# Editing a minibinder against a DUF2020 domain-containing protein

The target is a DUF2020 domain-containing protein from Pseudonocardiaceae.

Target sequence: MRRVLPALLAAAALAGCSAQPAPEAPPSPSAPATTAVQLPPEPTPARAAPCPYLENSFVADSNGQRVSKVEISADQPHPTCFFYALSGKLQLTVRVYTGDPAVAKALVDQAAPVATSNPAAEPPGWQGGYASKPDGAVYAVARDGTAVIVTTNQQQTVKARTVARQAISRL

Starting binder sequence: QYYYYYRLYNSPDFDKELFKRKYPEYAEQYRRANPEQQFRIFRRYFLYFYQKHYPERFRENFPFFQQ

Structure prediction before any mutation:
Amino acid sequence: MRRVLPALLAAAALAGCSAQPAPEAPPSPSAPATTAVQLPPEPTPARAAPCPYLENSFVADSNGQRVSKVEISADQPHPTCFFYALSGKLQLTVRVYTGDPAVAKALVDQAAPVATSNPAAEPPGWQGGYASKPDGAVYAVARDGTAVIVTTNQQQTVKARTVARQAISRL
Amino acid sequence: QYYYYYRLYNSPDFDKELFKRKYPEYAEQYRRANPEQQFRIFRRYFLYFYQKHYPERFRENFPFFQQ
Repeated sequence: MRRVLPALLAAAALAGCSAQPAPEAPPSPSAPATTAVQLPPEPTPARAAPCPYLENSFVADSNGQRVSKVEISADQPHPTCFFYALSGKLQLTVRVYTGDPAVAKALVDQAAPVATSNPAAEPPGWQGGYASKPDGAVYAVARDGTAVIVTTNQQQTVKARTVARQAISRL
Repeated sequence: QYYYYYRLYNSPDFDKELFKRKYPEYAEQYRRANPEQQFRIFRRYFLYFYQKHYPERFRENFPFFQQ
């Protein structure tokens, strides 16, 4: 019913001794024994089929390359889509995961590593990262148990973001 | 700007103990990283946590992400 007033006043005095601009000390020594998030296998192309989330014309316009074919993975309920350029090379992929929120976050952080990527938070309610790489770009976001990860052979990260936002709108 | 994130992290409203418990891997990643990477790691974990646990404050303090 009534809470005993904690000794937070003493903690305020201790805060005055900490002059470092960096974030506070690392977490307490609790064991990170549950760091073994088991990720689903990397999807591979399984058959030629239209992408359920994206039209070829949208991908071509957004990524700046015509689409010569589309393959999808065998994953259910949400296949990964593989879009190919006229050269026959892979131009863009869209991965969708639905399941455990910890797995969704881990997939995003695998695609856009926390140490080297920039924060992504579009569309509203989604969180993750984006980065430009020597061979392209990634935009990877999750909300609850759903992750959407777009990779492109184009280095402009806005291209991956545009495709990710469209795919999310069709989920 | 990293000063903005430090201000929110150090506010009386922010539950540092829950943050540390929810992301047990954060401390080791942060400790092993160089200073530039440390900010990037902190920012990503902070944003994950803040959006989840303080959704109204996230909308107020990060309006760019709400467009």

All structures and binding effects here are computed predictions, not measurements.

## Step 1: Y9P/R44A/F64L

With Y9P/R44A/F64L, predicted binding suffers badly against the starting design, our first reference. In that design, binder R44 reaches from helix 4 to form a salt bridge with target D109, hydrogen-bond to S117 and the backbone of A112 and G128, and lie against V114 and P119. Binder Y9 rests on target E24, while binder F64 only grazes target E122.

The variant cannot be placed reliably. Losing the arginine's network is the likeliest cause, though a proline in helix 1 could contribute.

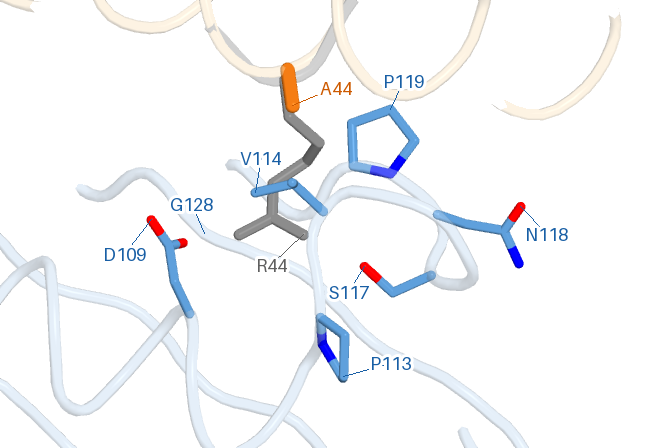
R44A, with the variant laid onto the reference pose, showing the old side chain in gray, the new one in orange and target residues including D109, S117 and G128 in blue. The close-ups each come from a single predicted structure, whose polar contacts are dashed; some don't hold up in repeat predictions, and the text doesn't count them.

## Step 2: K20Y

In this binder, K20Y boosts predicted binding. The lysine in helix 2 lies against target P26; the tyrosine keeps that contact and adds target S28, although binder A27 loses its own contact with P26. A broad aromatic ring probably suits this proline-rich loop better than a flexible, charged chain. The variant becomes the reference.

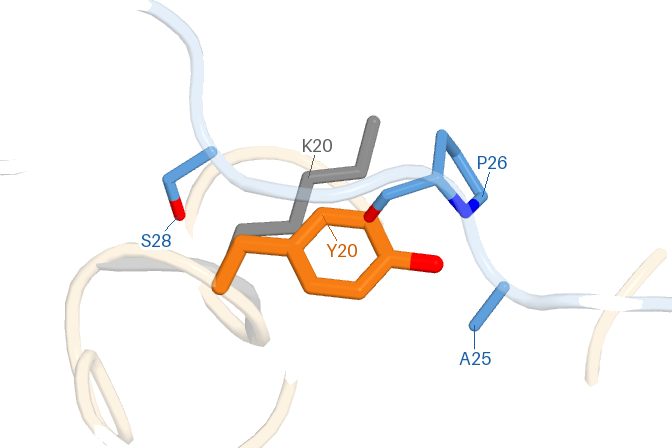
K20Y beside target A25, P26 and S28, with the old binder laid onto the new pose.

## Step 3: Q29N

Where Q29N is made, modelled affinity slips. Binder Q29, in helix 3, just brushes target V114, and the shorter asparagine makes no lasting contact. So faint a contact hardly explains the loss; asparagine's lower helix propensity may matter more. The glutamine stays.

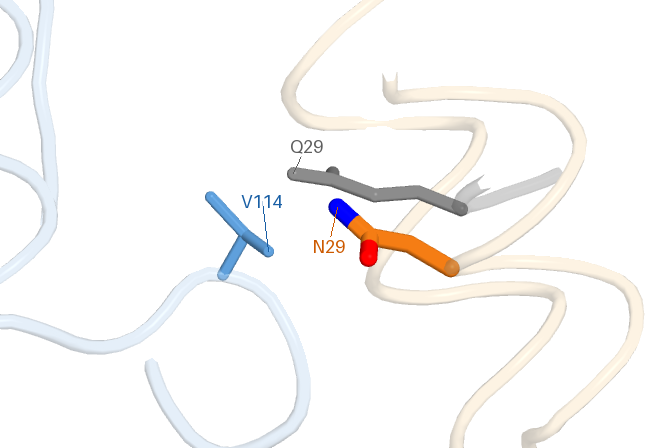
Q29N near target V114.

## Step 4: Y20N/Y45F/Q66N

Once Y20N/Y45F/Q66N is in the sequence, affinity is expected to be much lower. In the reference, binder Y20 meets target P26 and S28, binder Y45 in helix 4 meets target V114, and Q66 in the binder's tail meets target E122. No dependable binding mode emerges for the variant, which is dropped. Given step 2, I suspect the missing ring at position 20, but the three effects cannot be separated.

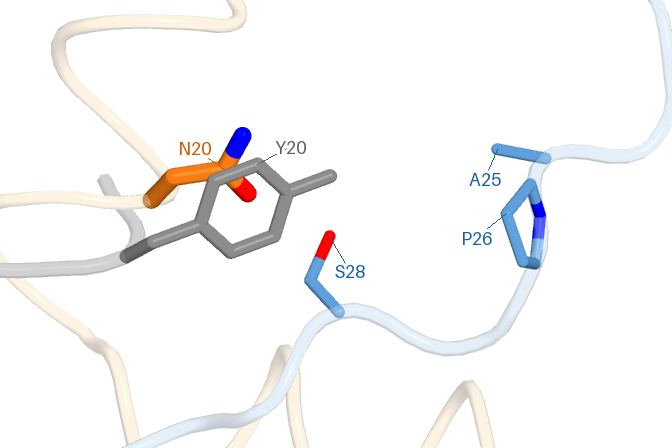
Y20N near target A25, P26 and S28.

## Step 5: R40S/I41L/Y48P

Predicted affinity after R40S/I41L/Y48P stands far below that of the reference. All three edits fall in helix 4. Binder R40 hydrogen-bonds to target N118 and the backbone of T116 and S117, and binder I41 covers target V114 and A115. Binder Y48 sits against target K105, Q127 and G128 and hydrogen-bonds to D109.

The variant has no convincing placement and is set aside. Serine is probably too short to replace the arginine, while proline removes the phenol and may kink the helix.

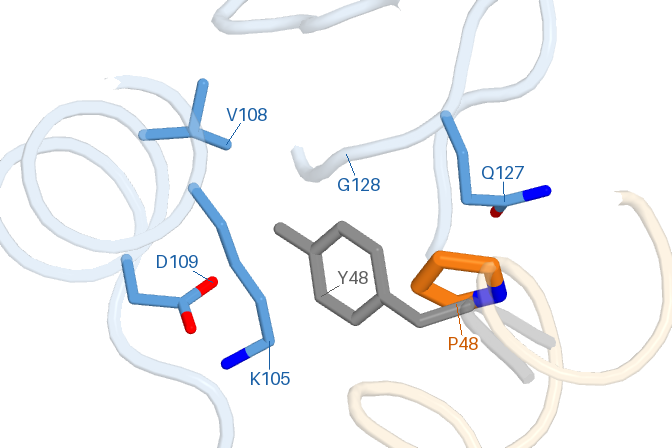
Y48P laid onto the reference pose, near target K105, D109, Q127 and G128.

## Step 6: F65Y

The F65Y variant's affinity is predicted to sink far below the reference. F65, in the binder's tail, touches target P119 and A121, whereas the tyrosine keeps only A121. Binder R44 also loses its contact with P119, though binder Q51 gains one with target Q127. Poorer coverage of P119 may be the cost in this setting, but the drop is large for such modest changes. The reference holds.

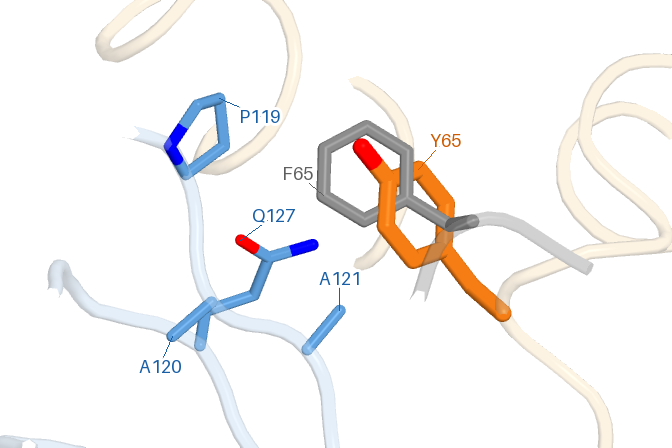
F65Y beside target P119, A120, A121 and Q127.

## Step 7: Y20F/A27V/R31G

As for Y20F/A27V/R31G, computed binding suffers. Binder F20 still meets target P26 and S28. In helix 3, binder A27 sits against target P27, but valine only skims that stretch, and neither residue at position 31 holds a contact. Binder R44 again comes away from target P119. Valine and glycine are both poorer helix formers than the residues they replace, so a looser helix 3 is plausible. None of the edits is kept.

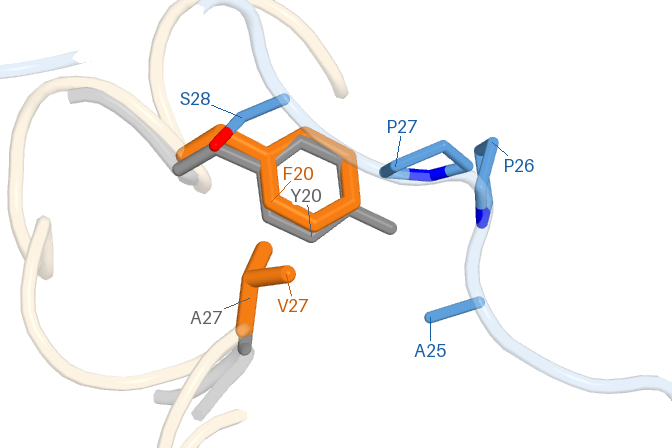
Y20F and A27V along target A25, P26, P27 and S28.

## Step 8: I41V/F64E/F65Y

In this binder, I41V/F64E/F65Y raises predicted affinity, and all three edits enter the reference. Binder V41 covers target V114 and A115 as the isoleucine does. Binder E64 grazes target E122, where F64 has no stable partner, and binder Y65 again keeps target A121 but not P119. The binder shifts, bringing its Y6 and F42 onto target P26.

The tyrosine that is costly alone is therefore acceptable in this company, and this time binder R44 stays on target P119. The new seating may explain the gain, but no single edit can take the credit.

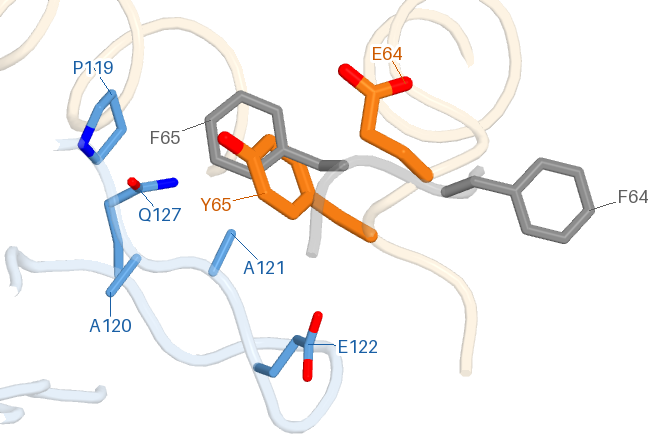
F65Y and F64E near target P119, A121 and E122.

## Step 9: L47D/E64F/Y65F

Where L47D/E64F/Y65F is introduced, predicted affinity falls steeply. Binder L47, in helix 4, lies on target P119, while binder E64 and Y65 sit by target E122 and A121. The variant finds no trustworthy fit and is discarded. The tail edits restore phenylalanines that earlier references tolerate, so suspicion falls on L47D, which would press a carboxylate against a nonpolar proline ring.

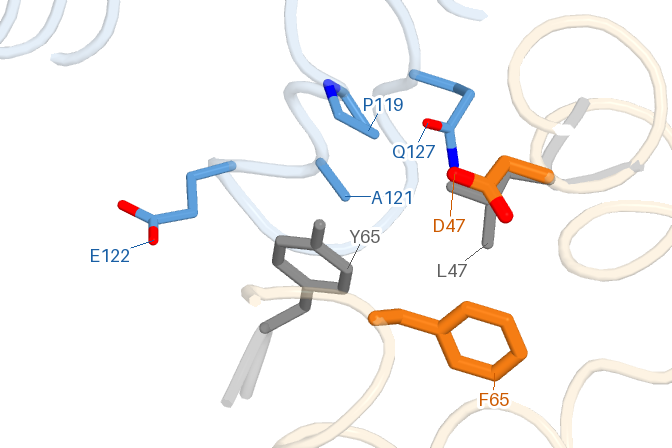
Y65F and L47D laid onto the reference pose, near target P119, A121, E122 and Q127.

## Step 10: Q66Y

Once Q66Y is in place, affinity is expected to be about the same. Binder Q66 has no persistent partner in the current reference, and the tyrosine reaches target P124. An extra contact from a presumably mobile tail seems to be worth little by itself, so the reference is unchanged.

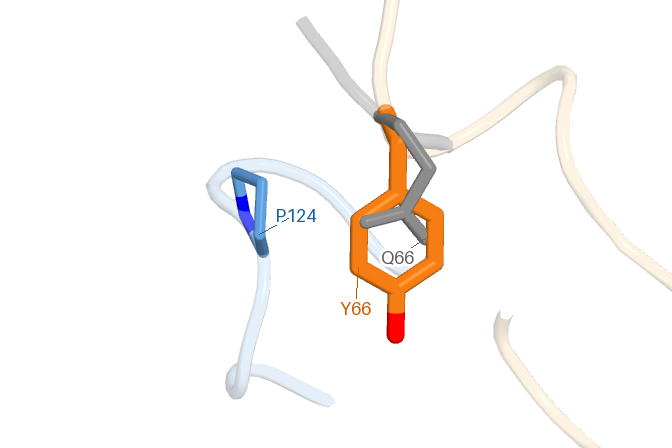
Q66Y beside target P124.

## Step 11: Y20P

Modelled affinity after Y20P stands far below that of the reference. In the shifted pose, binder Y20 lies against target P27 and P29 and hydrogen-bonds to the P27 backbone. With proline, no well-defined complex emerges. It offers neither the aromatic surface nor the hydroxyl and probably distorts helix 2 as well. The tyrosine stays.

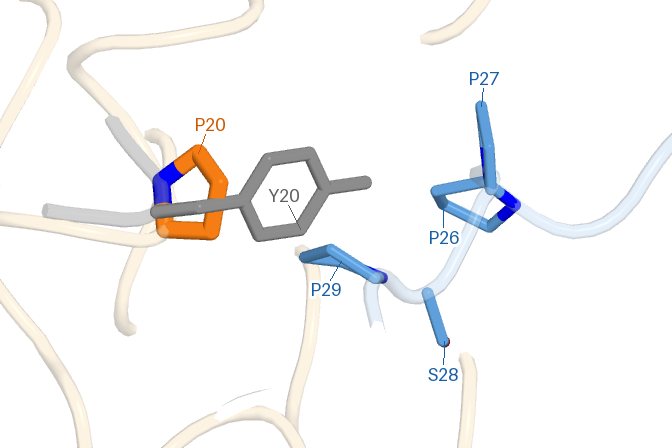
Y20P laid onto the reference pose, along target P26, P27, S28 and P29.

## Step 12: Q37N/F42R/R44I

The Q37N/F42R/R44I variant's computed affinity drops far beneath the reference. Along helix 4, binder Q37 rests on target A115, binder F42 on target P26, and binder R44 ties target D109 to the neighboring loops. The variant cannot be positioned with confidence and is not kept. Isoleucine can make none of the arginine's side-chain hydrogen bonds, a likely cause, though replacing the ring at position 42 with a charge may also hurt.

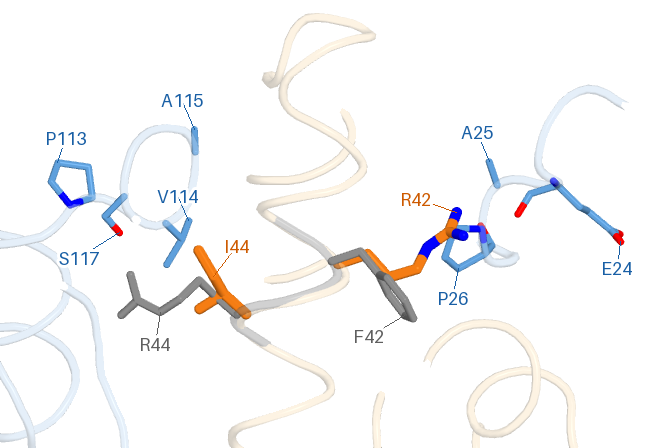
R44I and F42R laid onto the reference pose, near target P26, V114 and S117.

## Step 13: Y23F/R44N/Q51N

With Y23F/R44N/Q51N, predicted binding suffers heavily. The binder adopts a different pose, in which its loop residue 23 leaves target K105. Binder N44 contacts only target A115, hydrogen-bonding to its backbone, and the salt bridge to target D109 is gone. Binder Q51 touches target G125 and hydrogen-bonds to Q127 and the W126 backbone, whereas N51 merely brushes target A120, A121 and Q127. Both asparagines are probably too short for the original partners. The reference stands.

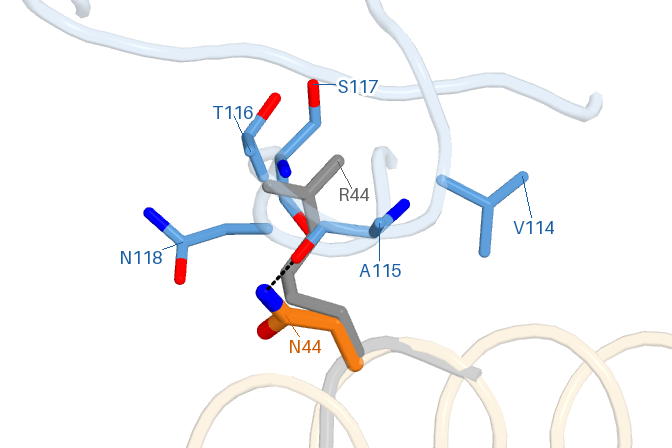
R44N near target V114, A115 and S117, with the old binder laid onto the new pose.

## Step 14: E25M/R31M/Y48H

In this binder, E25M/R31M/Y48H sharply reduces modelled binding. Binder E25, in helix 3, forms a salt bridge with target K105, and binder R31 now hydrogen-bonds to the backbone of target S28 and P29. Methionine can replace neither interaction, and histidine may fall short of target D109, the hydrogen-bond partner of binder Y48. With no reliable structure for the variant, the blame cannot be apportioned. All three edits are dropped.

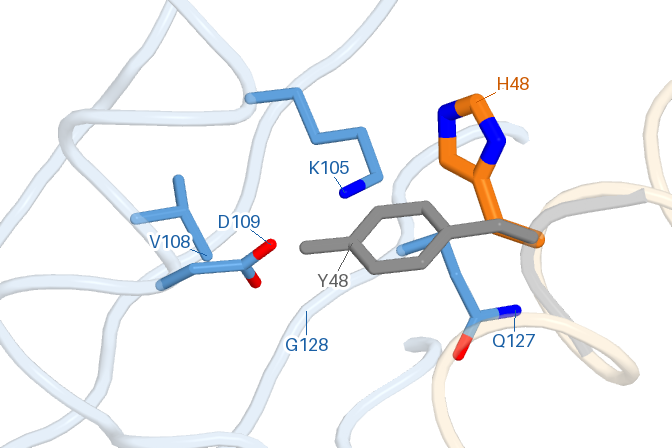
Y48H laid onto the reference pose, near target K105, D109 and Q127.

## Step 15: R43M/R44K/E64D

Where R43M/R44K/E64D is made, expected affinity plunges. Binder R43, in helix 4, leans on target P119, binder R44 holds its network around target D109, and binder E64 hardly engages target E122. The variant lacks a credible pose and is rejected. Lysine keeps the charge at position 44 but not the flat guanidinium that serves several acceptors at once. Charge alone may be insufficient, although the accompanying edits leave that open.

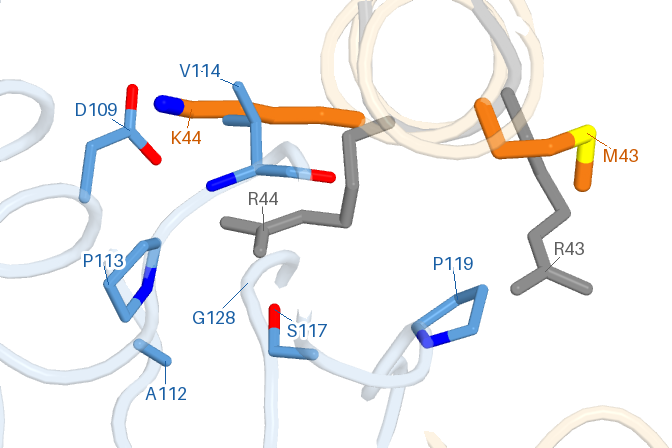
R44K and R43M laid onto the reference pose, near target D109, A112, S117, P119 and G128.

## Step 16: N34S/L47H/Q66Y

Once N34S/L47H/Q66Y is in the sequence, affinity is predicted to be higher, and this becomes the reference. Binder H47 keeps the leucine's contact with target P119 and adds Q127. Binder Y66 reaches target P124, while loop position 34 makes no lasting contact either way. Elsewhere, binder R43 gains a hydrogen bond to target N118, and binder R44 and F58 pick up target G129 and A121, respectively.

Since Q66Y alone changes little, L47H is an attractive explanation: its ring can lie on a proline while presenting a polar edge to a glutamine. It is not tested alone, however.

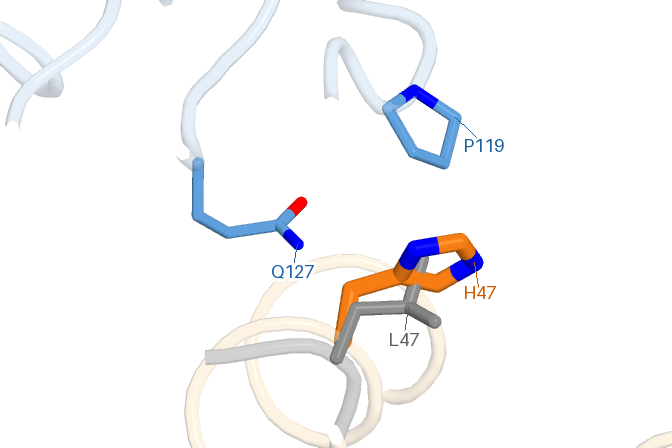
L47H beside target P119 and Q127.

## Step 17: Y3R/Y23K/E28D

Computed affinity after Y3R/Y23K/E28D stands far below that of the reference. Binder Y3, in helix 1, only skims target Q20 and P21, and binder E28, in helix 3, has no firm partner, but binder Y23 lies against target K105. The variant has no dependable placement and is left behind. A lysine at position 23 would trade that packing for likely repulsion, making it my leading suspect.

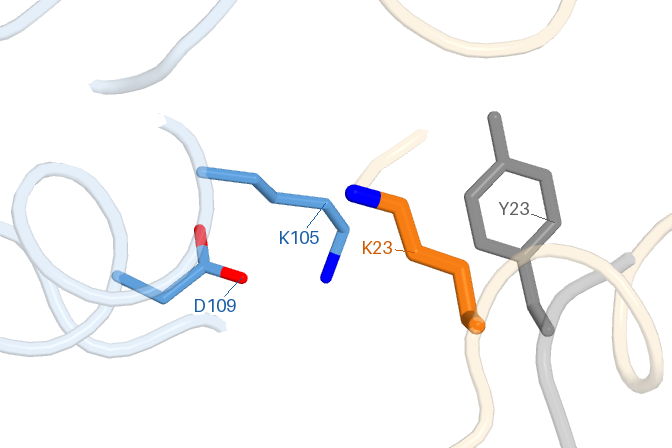
Y23K laid onto the reference pose, near target K105 and D109.

## Step 18: R43E

The R43E variant's affinity is predicted to fall far below the reference. Binder R43 hydrogen-bonds to target N118 and lies along P119; with glutamate, no convincing complex emerges. The shorter side chain probably loses both contacts, and its negative charge may be unwelcome at a site that includes target D109 and E122. The arginine stays.

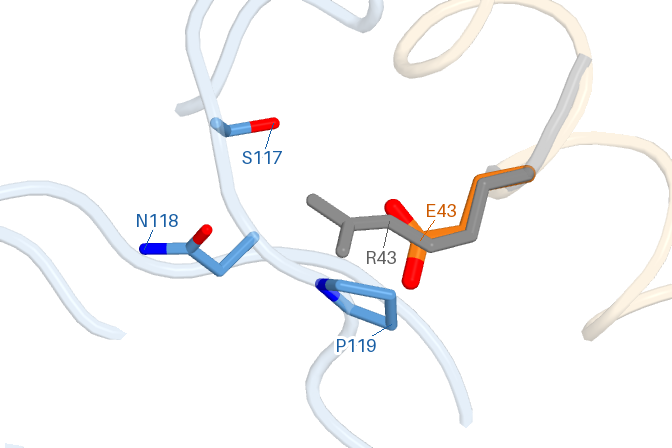
R43E laid onto the reference pose, beside target S117, N118 and P119.

## What the predictions favor

The best design overall comes from step 16 and carries K20Y/N34S/I41V/L47H/F64E/F65Y/Q66Y. Its interface is confidently modelled, and its predicted binding is far better than that of the starting design.

Final binder sequence: QYYYYYRLYNSPDFDKELFYRKYPEYAEQYRRASPEQQFRVFRRYFHYFYQKHYPERFRENFPEYYQ

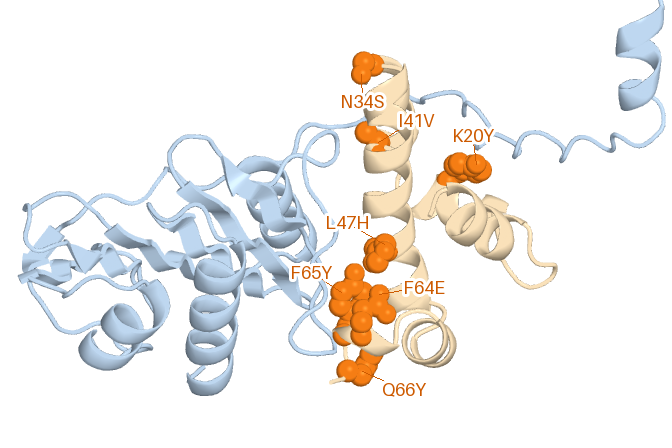
The whole final complex, with the target in pale blue, the binder in pale orange and side chains that differ from the start as orange spheres.

The predictions favor an interface carried by binder helix 4, with arginines at 40, 43 and 44 along target A112 to P119, and binder R44 also bridging to target D109. Every variant lacking R44 fares far worse, though each has other edits too. The same helix presents a branched hydrophobic residue at 41 for target V114 and A115, histidine or leucine at 47 for target P119, tyrosine at 48 for target K105 and D109, and glutamine at 51 for target W126 and Q127.

Around that core, the models favor aromatic rings on the target's proline-rich loop, most clearly tyrosine at binder position 20, and they retain binder Y23 and E25 at target K105. The binder's tail depends on context: Y65 is costly alone but acceptable with V41 and E64.

The predictions argue against prolines at contacting helical positions, shorter substitutes for the long hydrogen-bonding side chains, and glutamate at binder position 43. Less certainly, they also disfavor an acid at position 47 and a positive charge facing target K105.